Antibody Fv design against a bacterial DUF2695 domain-containing protein

Target sequence: MVPATRNSQSDTSHDRRPPIPLSSLGDIFDHLDRTSMTGYECDHTFALTSTFLQKNNLPVEATLEWLGENGAGCDCEVIFNVCPEWEDAVGYTPPDEDDA

Starting Fv, numbered sequentially along the heavy (H:) and light (L:) chains: VH: EVQLVESGAEVKKPGASVKVSCKASGYTFTSGNIHWVRQAPGQRLEWMGWINLGYDIPKYSQKFQDRVTITRDTSASTAYMELSSLRSEDTAIYYCARVSLEKDDDDDDDEPKLNFYWGQGTLVTVSS VL: QSALTQPASVSGSPGQSITISCTGTSSDPGLLDYVSWFQQHPGKAPKLMLYDVSKRASGVSSRFSGSKSGNTASLTISGLQAEDEADYYCSSPVGHNRGVFGGGTKLTVL

Computed backbone of the complex, before any changes:
Amino acid sequence: MVPATRNSQSDTSHDRRPPIPLSSLGDIFDHLDRTSMTGYECDHTFALTSTFLQKNNLPVEATLEWLGENGAGCDCEVIFNVCPEWEDAVGYTPPDEDDA
Amino acid sequence: EVQLVESGAEVKKPGASVKVSCKASGYTFTSGNIHWVRQAPGQRLEWMGWINLGYDIPKYSQKFQDRVTITRDTSASTAYMELSSLRSEDTAIYYCARVSLEKDDDDDDDEPKLNFYWGQGTLVTVSS
Amino acid sequence: QSALTQPASVSGSPGQSITISCTGTSSDPGLLDYVSWFQQHPGKAPKLMLYDVSKRASGVSSRFSGSKSGNTASLTISGLQAEDEADYYCSSPVGHNRGVFGGGTKLTVL
Repeated sequence: MVPATRNSQSDTSHDRRPPIPLSSLGDIFDHLDRTSMTGYECDHTFALTSTFLQKNNLPVEATLEWLGENGAGCDCEVIFNVCPEWEDAVGYTPPDEDDA
Repeated sequence: EVQLVESGAEVKKPGASVKVSCKASGYTFTSGNIHWVRQAPGQRLEWMGWINLGYDIPKYSQKFQDRVTITRDTSASTAYMELSSLRSEDTAIYYCARVSLEKDDDDDDDEPKLNFYWGQGTLVTVSS
Repeated sequence: QSALTQPASVSGSPGQSITISCTGTSSDPGLLDYVSWFQQHPGKAPKLMLYDVSKRASGVSSRFSGSKSGNTASLTISGLQAEDEADYYCSSPVGHNRGVFGGGTKLTVL
């Protein structure tokens, strides 16, 4: 499904800081990205994100609420909808496997 | 059980294209990923790309992105890898592999387990 | 060139323990947290042995174990047997939906 066309929500949310350090948000993106290669099937929940937040003693409910405000209702939408808007702010640039 | 059967060996000339098929059985085809990995004679395994079968979204290694196309046909339970503009250094065995992270119903542990099943490999020979 | 570096070969005698290393790049400190190990006998497709550093794939003997320390992941085979003679590859996702294999290590059982 195409994300909601209410771009003002996206733009407004980009100005509102997450309730976790930006480095931790980048770590979520990295974890979800690497885990996607395992063929993990998103069950349309935040199962992976929630587990990551719990294991790292980060605020779960507040962070999931913030992710929802930024267009994600599940783990795969964090990558599809949130990561592109925040990738530069968190400095998430995983190394390429092959630069040659 | 889970099986991946690849198409037969191919002999190609430089500049041609090759399309290798990978027919899956023994599981719900749209579950998990199909990865494509090649191995030239005497050389290491080389990852080429993958496709998420549920979303039909392929991803490619930087080395191959200009020459490789990965697709699927759910009605045939088959994934495909097409490599164009072949060169002699593309001579290799091409493997498909099904990768999924699934809970094991026989295990009391709720931890998902990684399943990795390989096709038998397809030899592609590129020569004048 | 690969982000994962392995020795070209290792050898051991039956009954011994051997360790195969897989060294990551310092530019990706998380790389080794997701490492998998594959065994490949000549003429055969690879077989998954370990994933997520230390988790054994289904049906894999407890003689195979994995660990990570600093920027190096290790595959340890105890009670070495002739059938363990094979090539061993480490692999990991490198981000941006991409993966990598190490160069492979040939294990010879003498």

All structures and outcomes here are computed, with each verdict resting on a predicted interface score rather than an experiment.

1. L:N97M, in CDR-L3, is inferior to the starting design by the score. The asparagine hydrogen-bonds to target D33 and S36, and the variant cannot be placed reliably on the target. Methionine is longer and lacks the amide, so it probably fits this polar site poorly.

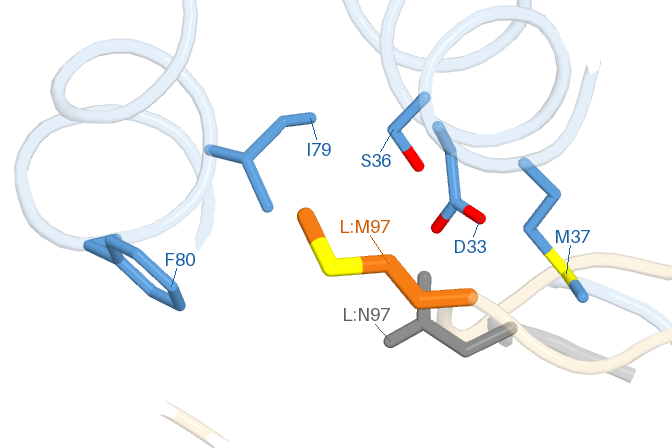
L:N97M near target D33, S36 and M37, with the old side chain in gray, the new one in orange and target residues in blue. Here and below, any dashes link polar atoms that lie close in one sampled model; the text goes by what most predictions agree on, which may be fewer bonds.

2. L:Y34I, in CDR-L1, is far inferior by the score. The tyrosine hydrogen-bonds to target H31 and lies against R34, whereas isoleucine yields no dependable model of the complex. The site seems to need the ring's reach, its hydroxyl, or both.

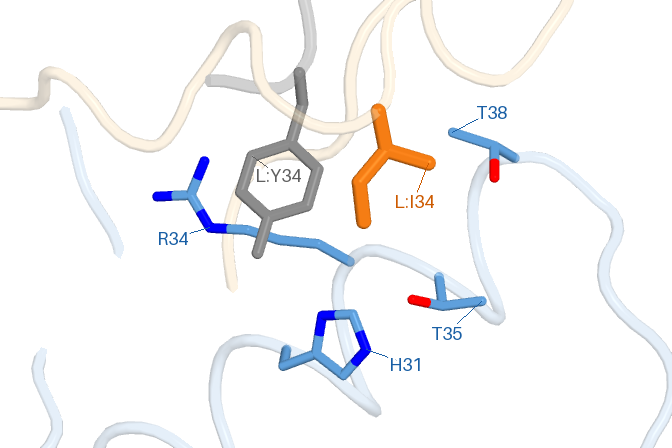
L:Y34I beside target H31, R34, T35 and T38.

3. H:S31H with L:V100Y gives an inferior variant. In CDR-H1 the serine hydrogen-bonds to target E41, while the CDR-L3 valine only grazes target E97. Both replacements add bulk, but the predicted arrangement is too uncertain to show which does the harm.

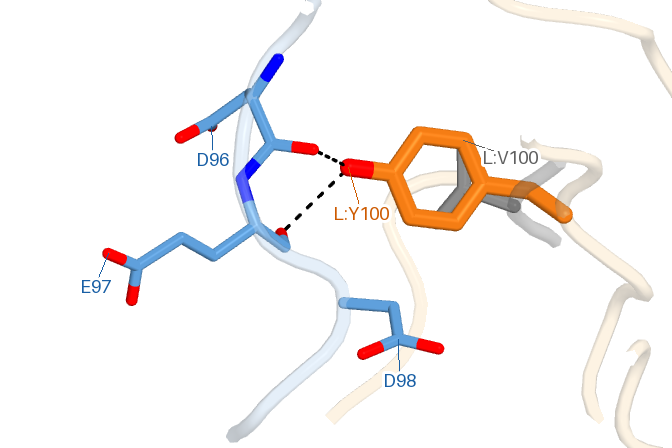
L:V100Y beside target D96, E97 and D98.

4. Pairing H:L101Y with L:L31E is far inferior by the score. H:L101, in CDR-H3, rests on target T38 and Y40 and shares a backbone hydrogen bond with T38; L:L31, in CDR-L1, hardly reaches target R34. A glutamate could in principle pair with that arginine, but no trustworthy complex emerges, and the two effects cannot be separated.

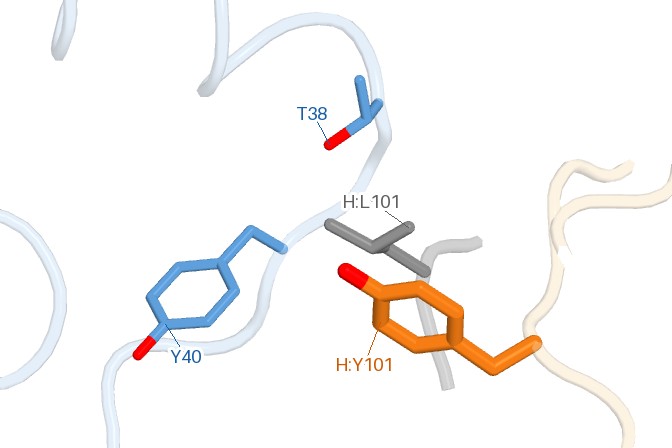
H:L101Y near target T38 and Y40, with the variant superimposed on the earlier design's pose.

5. The variant carrying H:G32N and H:W50D is far inferior. The CDR-H1 glycine bonds to target E41 through its backbone, and the CDR-H2 tryptophan covers target S36 and M37. The new contacts cannot be read with confidence. A charge beside the nonpolar methionine may be costly, as may the loss of glycine's flexibility.

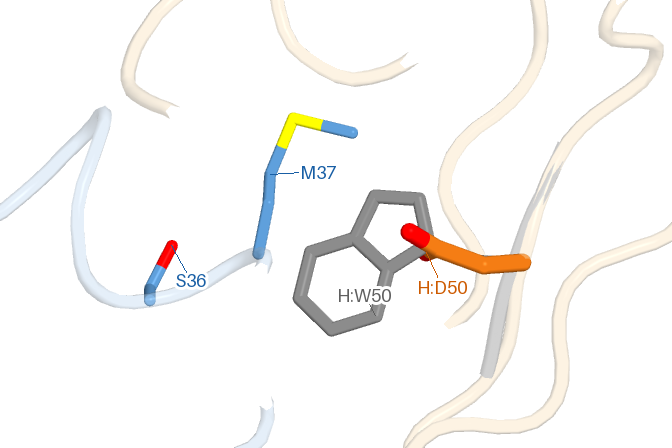
H:W50D near target S36 and M37, with the variant superimposed on the earlier design's pose.

6. By the score, L:P93F is far inferior, and the starting design remains the current lead. This CDR-L3 proline nestles against target R34 and M37, with a backbone hydrogen bond to R34. Phenylalanine leaves the docking unresolved, perhaps because its ring crowds the site or because the loop depends on proline's rigidity.

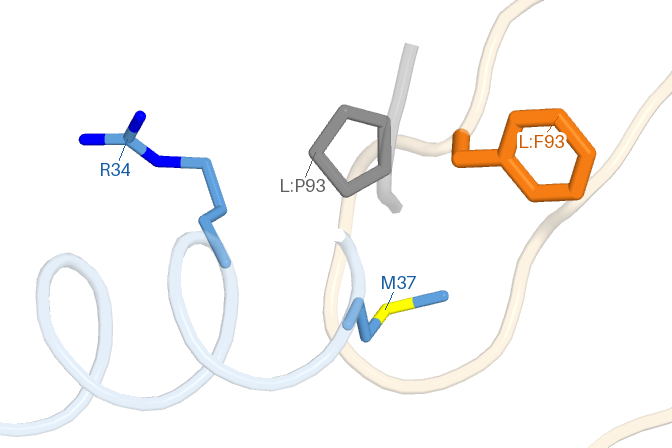
L:P93F beside target R34 and M37.

7. H:V99T together with L:G30Y is superior by the score, and both enter the current lead. In CDR-H3, valine leaned on target T38; threonine, similar in size but bearing a hydroxyl, sits against G39 and hydrogen-bonds to its backbone and to E41. The CDR-L1 tyrosine only brushes target D27, D30 and R34, much as glycine brushed R34. Elsewhere, H:N52 meets target F80 and H:Y55 engages E77, while H:G32 and H:N33 lose hydrogen bonds. A polar group plausibly suits this target loop, though neither replacement is tested alone.

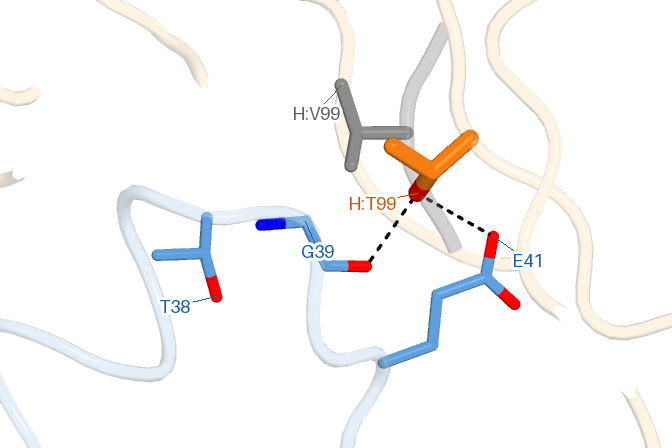
H:V99T near target T38, G39 and E41, with the old binder superimposed on the new pose.

8. H:Y55M with L:N97Y is inferior to the current lead. In CDR-H2, methionine keeps the contact with target F80 but gives up tyrosine's packing and hydrogen bond at E77. L:Y97 retains the backbone bond to target D33 and adds packing there. L:Y30 gains a bond to target D27, but H:N52 leaves F80 and H:R98 loses a salt bridge to E41. The polar losses may outweigh the gains.

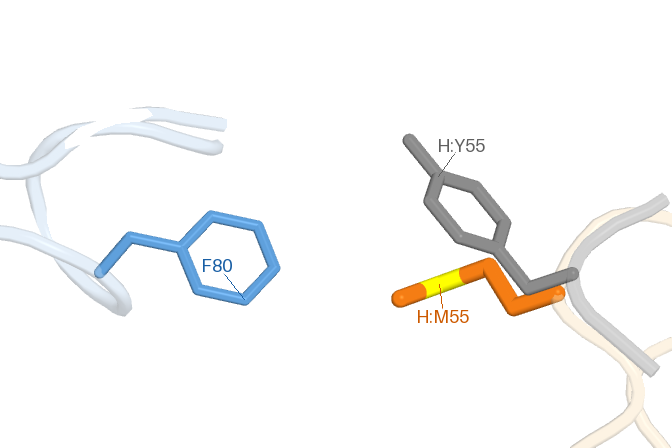
H:Y55M near target F80, with the old binder superimposed on the new pose.

9. H:L101Q and H:F116Y, both in CDR-H3, make a superior variant and are carried forward. The leucine by now has no stable contact, whereas glutamine lies along target Y40 and E41 and bonds to the E41 backbone. Phenylalanine only skimmed target T38, and tyrosine hydrogen-bonds to its backbone. H:Y27 also bonds to target E41, and H:P112 and H:L114 close on Y40, although some contacts elsewhere lapse. The target's available backbone groups appear to reward polar partners.

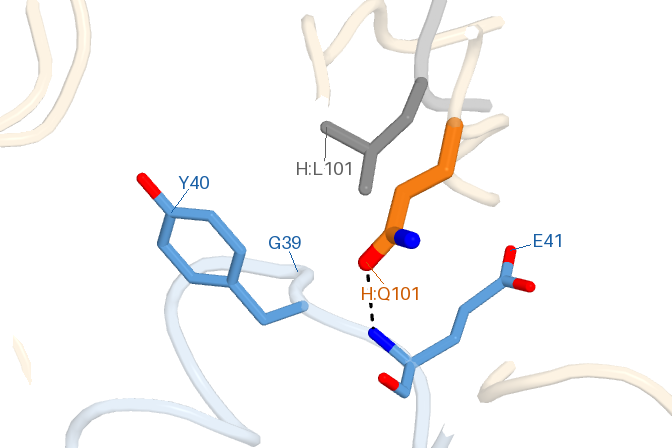
H:L101Q beside target G39, Y40 and E41.

10. Combining H:T99S with L:Y34R is far inferior by the score. Serine loses threonine's hydrogen bond to target G39 and most of its packing. Arginine engages target T35 in place of H31 and R34, possibly repelled by the like charge of R34. The binder shifts, and H:Y27 and H:Q101 let go of target E41. Either replacement could be responsible.

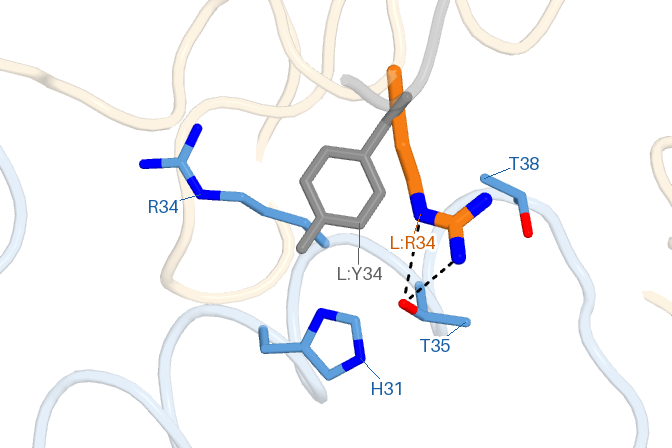
L:Y34R beside target H31, R34, T35 and T38.

11. L:Y30H plus L:N97K is far inferior. In the current lead, L:Y30 rests against target R34 and the L:N97 backbone bonds to D33. Lysine might seem a natural partner for that aspartate, but the prediction settles on no credible arrangement, so contacts do not explain the result.

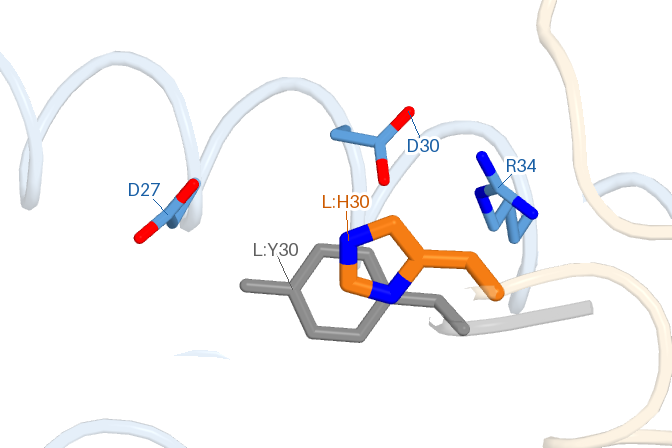
L:Y30H near target D27, D30 and R34, with the variant superimposed on the earlier design's pose.

12. H:W50V with L:H96Y is about level by the score and is not kept. Valine surrenders most of tryptophan's contact with target S36 and M37. The CDR-L3 tyrosine preserves histidine's contacts with target D33 and Y92 to P94 and adds a hydrogen bond to E87, while H:Y27 loses its bond to E41. Gain and loss may cancel, or both may matter little.

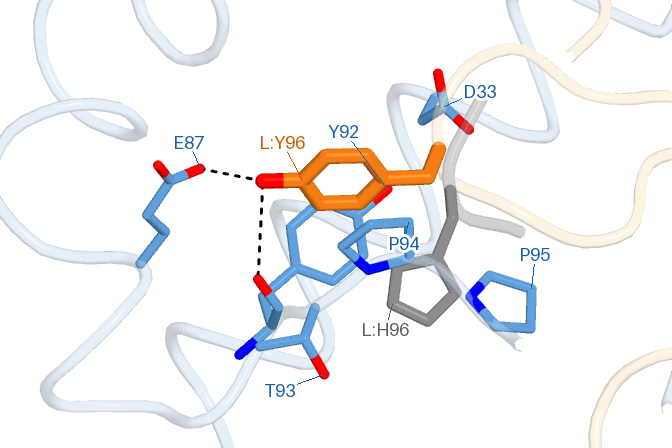
L:H96Y among target D33, E87, Y92, T93, P94 and P95.

13. The pair H:P112Q and L:R98P proves far inferior. In CDR-H3, glutamine fails to keep proline's packing on target Y40. The CDR-L3 position makes only glancing contact before and after. The binder moves, with H:W47 leaving target M37 and E41 changing partners. Removing one proline and adding another may reshape both loops.

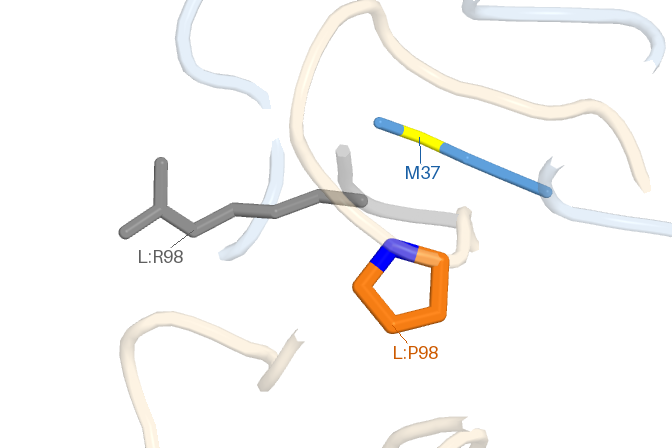
L:R98P near target M37, with the old binder superimposed on the new pose.

14. L:G99R is superior by the score and joins the current lead. The CDR-L3 glycine scarcely reached target M37; arginine packs against it and hydrogen-bonds to its backbone. H:Y55 regains packing on target E77, while H:H35 loses packing on M37 and L:Y34 on H31. The gain belongs to this single replacement, probably because arginine offers both a long nonpolar stem and a hydrogen-bonding tip.

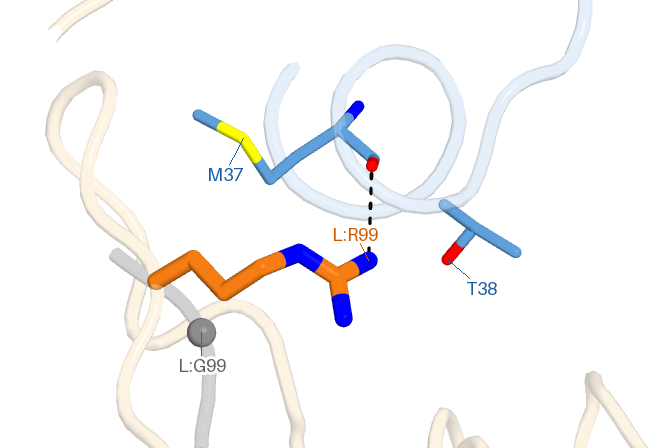
L:G99R beside target M37 and T38.

15. With H:L114Y and L:Y34S, the variant is far inferior. The CDR-H3 leucine spans target T38, G39 and Y40, and L:Y34 holds H31 and R34. No reliable complex is predicted. Serine removes a ring whose loss was costly in variant 2, so the effect of the larger residue at H:114 is unclear.

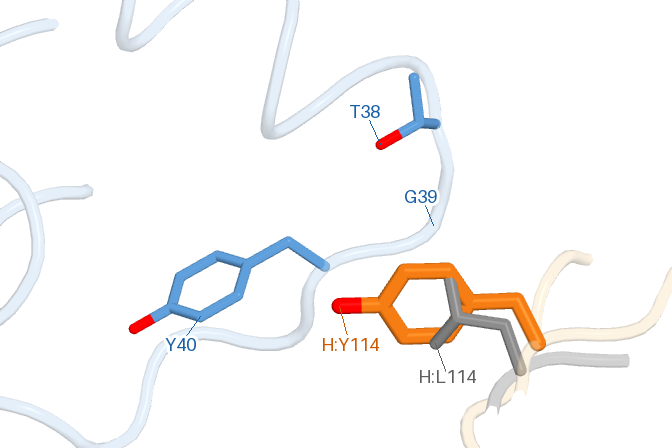
H:L114Y beside target T38, G39 and Y40.

16. H:L114A alone is far inferior by the score. Alanine still meets target G39 but no longer reaches T38 or Y40. Hydrogen bonds also disappear between H:T99 and target G39, H:Y116 and T38, and L:D52 and Y40. Leucine's bulk seems to hold this stretch where the surrounding polar groups can engage it.

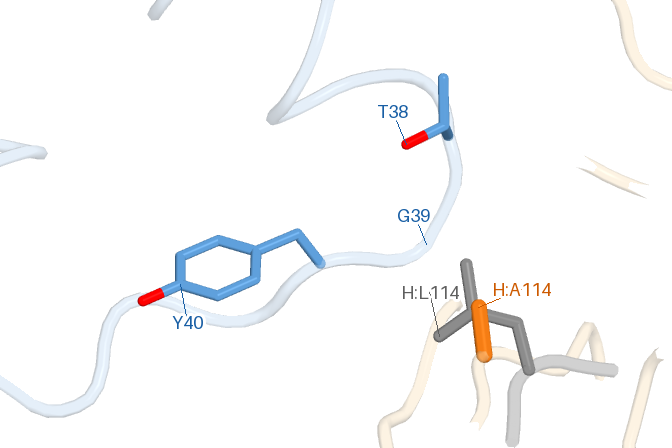
H:L114A beside target T38, G39 and Y40.

17. H:Q101Y with H:L114Q is far inferior, leaving the current lead unchanged. Tyrosine lies on target G39 and Y40 but forfeits glutamine's bond to the E41 backbone. H:Q114 trades leucine's broad packing for a bond to the target T38 backbone. H:Y27 also loses target E41, and H:Y116 its bond to M37. Polar and nonpolar roles appear not to be interchangeable between these positions.

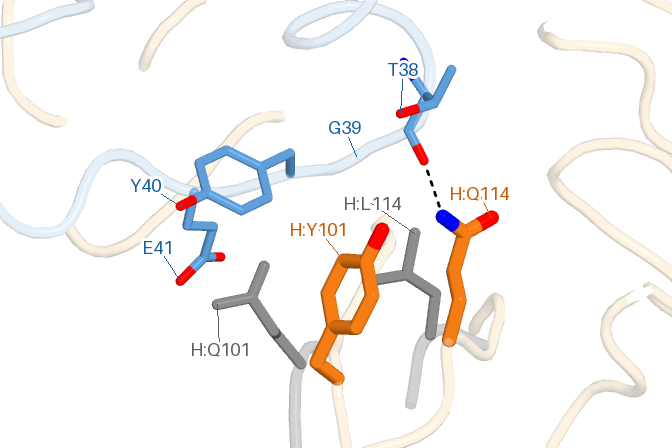
H:Q101Y and H:L114Q beside target T38, G39, Y40 and E41.

The best design is variant 14, which carries H:V99T, H:L101Q, H:F116Y, L:G30Y and L:G99R. It is far superior to the start by the score, and its interface is predicted with confidence.

Final sequence: VH: EVQLVESGAEVKKPGASVKVSCKASGYTFTSGNIHWVRQAPGQRLEWMGWINLGYDIPKYSQKFQDRVTITRDTSASTAYMELSSLRSEDTAIYYCARTSQEKDDDDDDDEPKLNYYWGQGTLVTVSS VL: QSALTQPASVSGSPGQSITISCTGTSSDPYLLDYVSWFQQHPGKAPKLMLYDVSKRASGVSSRFSGSKSGNTASLTISGLQAEDEADYYCSSPVGHNRRVFGGGTKLTVL

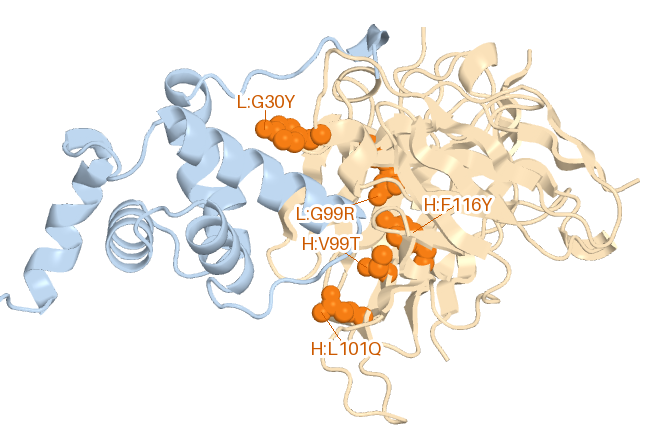
The whole final complex, with the target in pale blue, the binder in pale orange and side chains that differ from the start as orange spheres.

The predictions favor a binder that combines hydrogen bonds and packing along target M37 to E41. Threonine at H:99, glutamine at H:101, tyrosine at H:116 and arginine at L:99 all bond to that backbone, though only the arginine's benefit is isolated. Among them, H:114 needs leucine-like nonpolar bulk over target T38 to Y40, and H:Y27 adds a hold on E41.

On the target helix around H31 to R34, the models prefer tyrosine at L:34, proline at L:93 and the compact, polar asparagine at L:97, with L:D28 forming a salt bridge to R34. Further out, H:Y55 serves both target E77 and F80, and a ring at L:96 lies along Y92 to P94. H:W50 covers target M37, but valine is tolerated there alongside L:H96Y.

The predictions most clearly advise against shrinking H:L114, removing the L:Y34 ring, placing a bulky ring at L:93 or lengthening L:N97. Tyrosine at H:101, aspartate at H:50 and the proline changes at H:112 and L:98 are also disfavored, although that evidence comes only from paired replacements.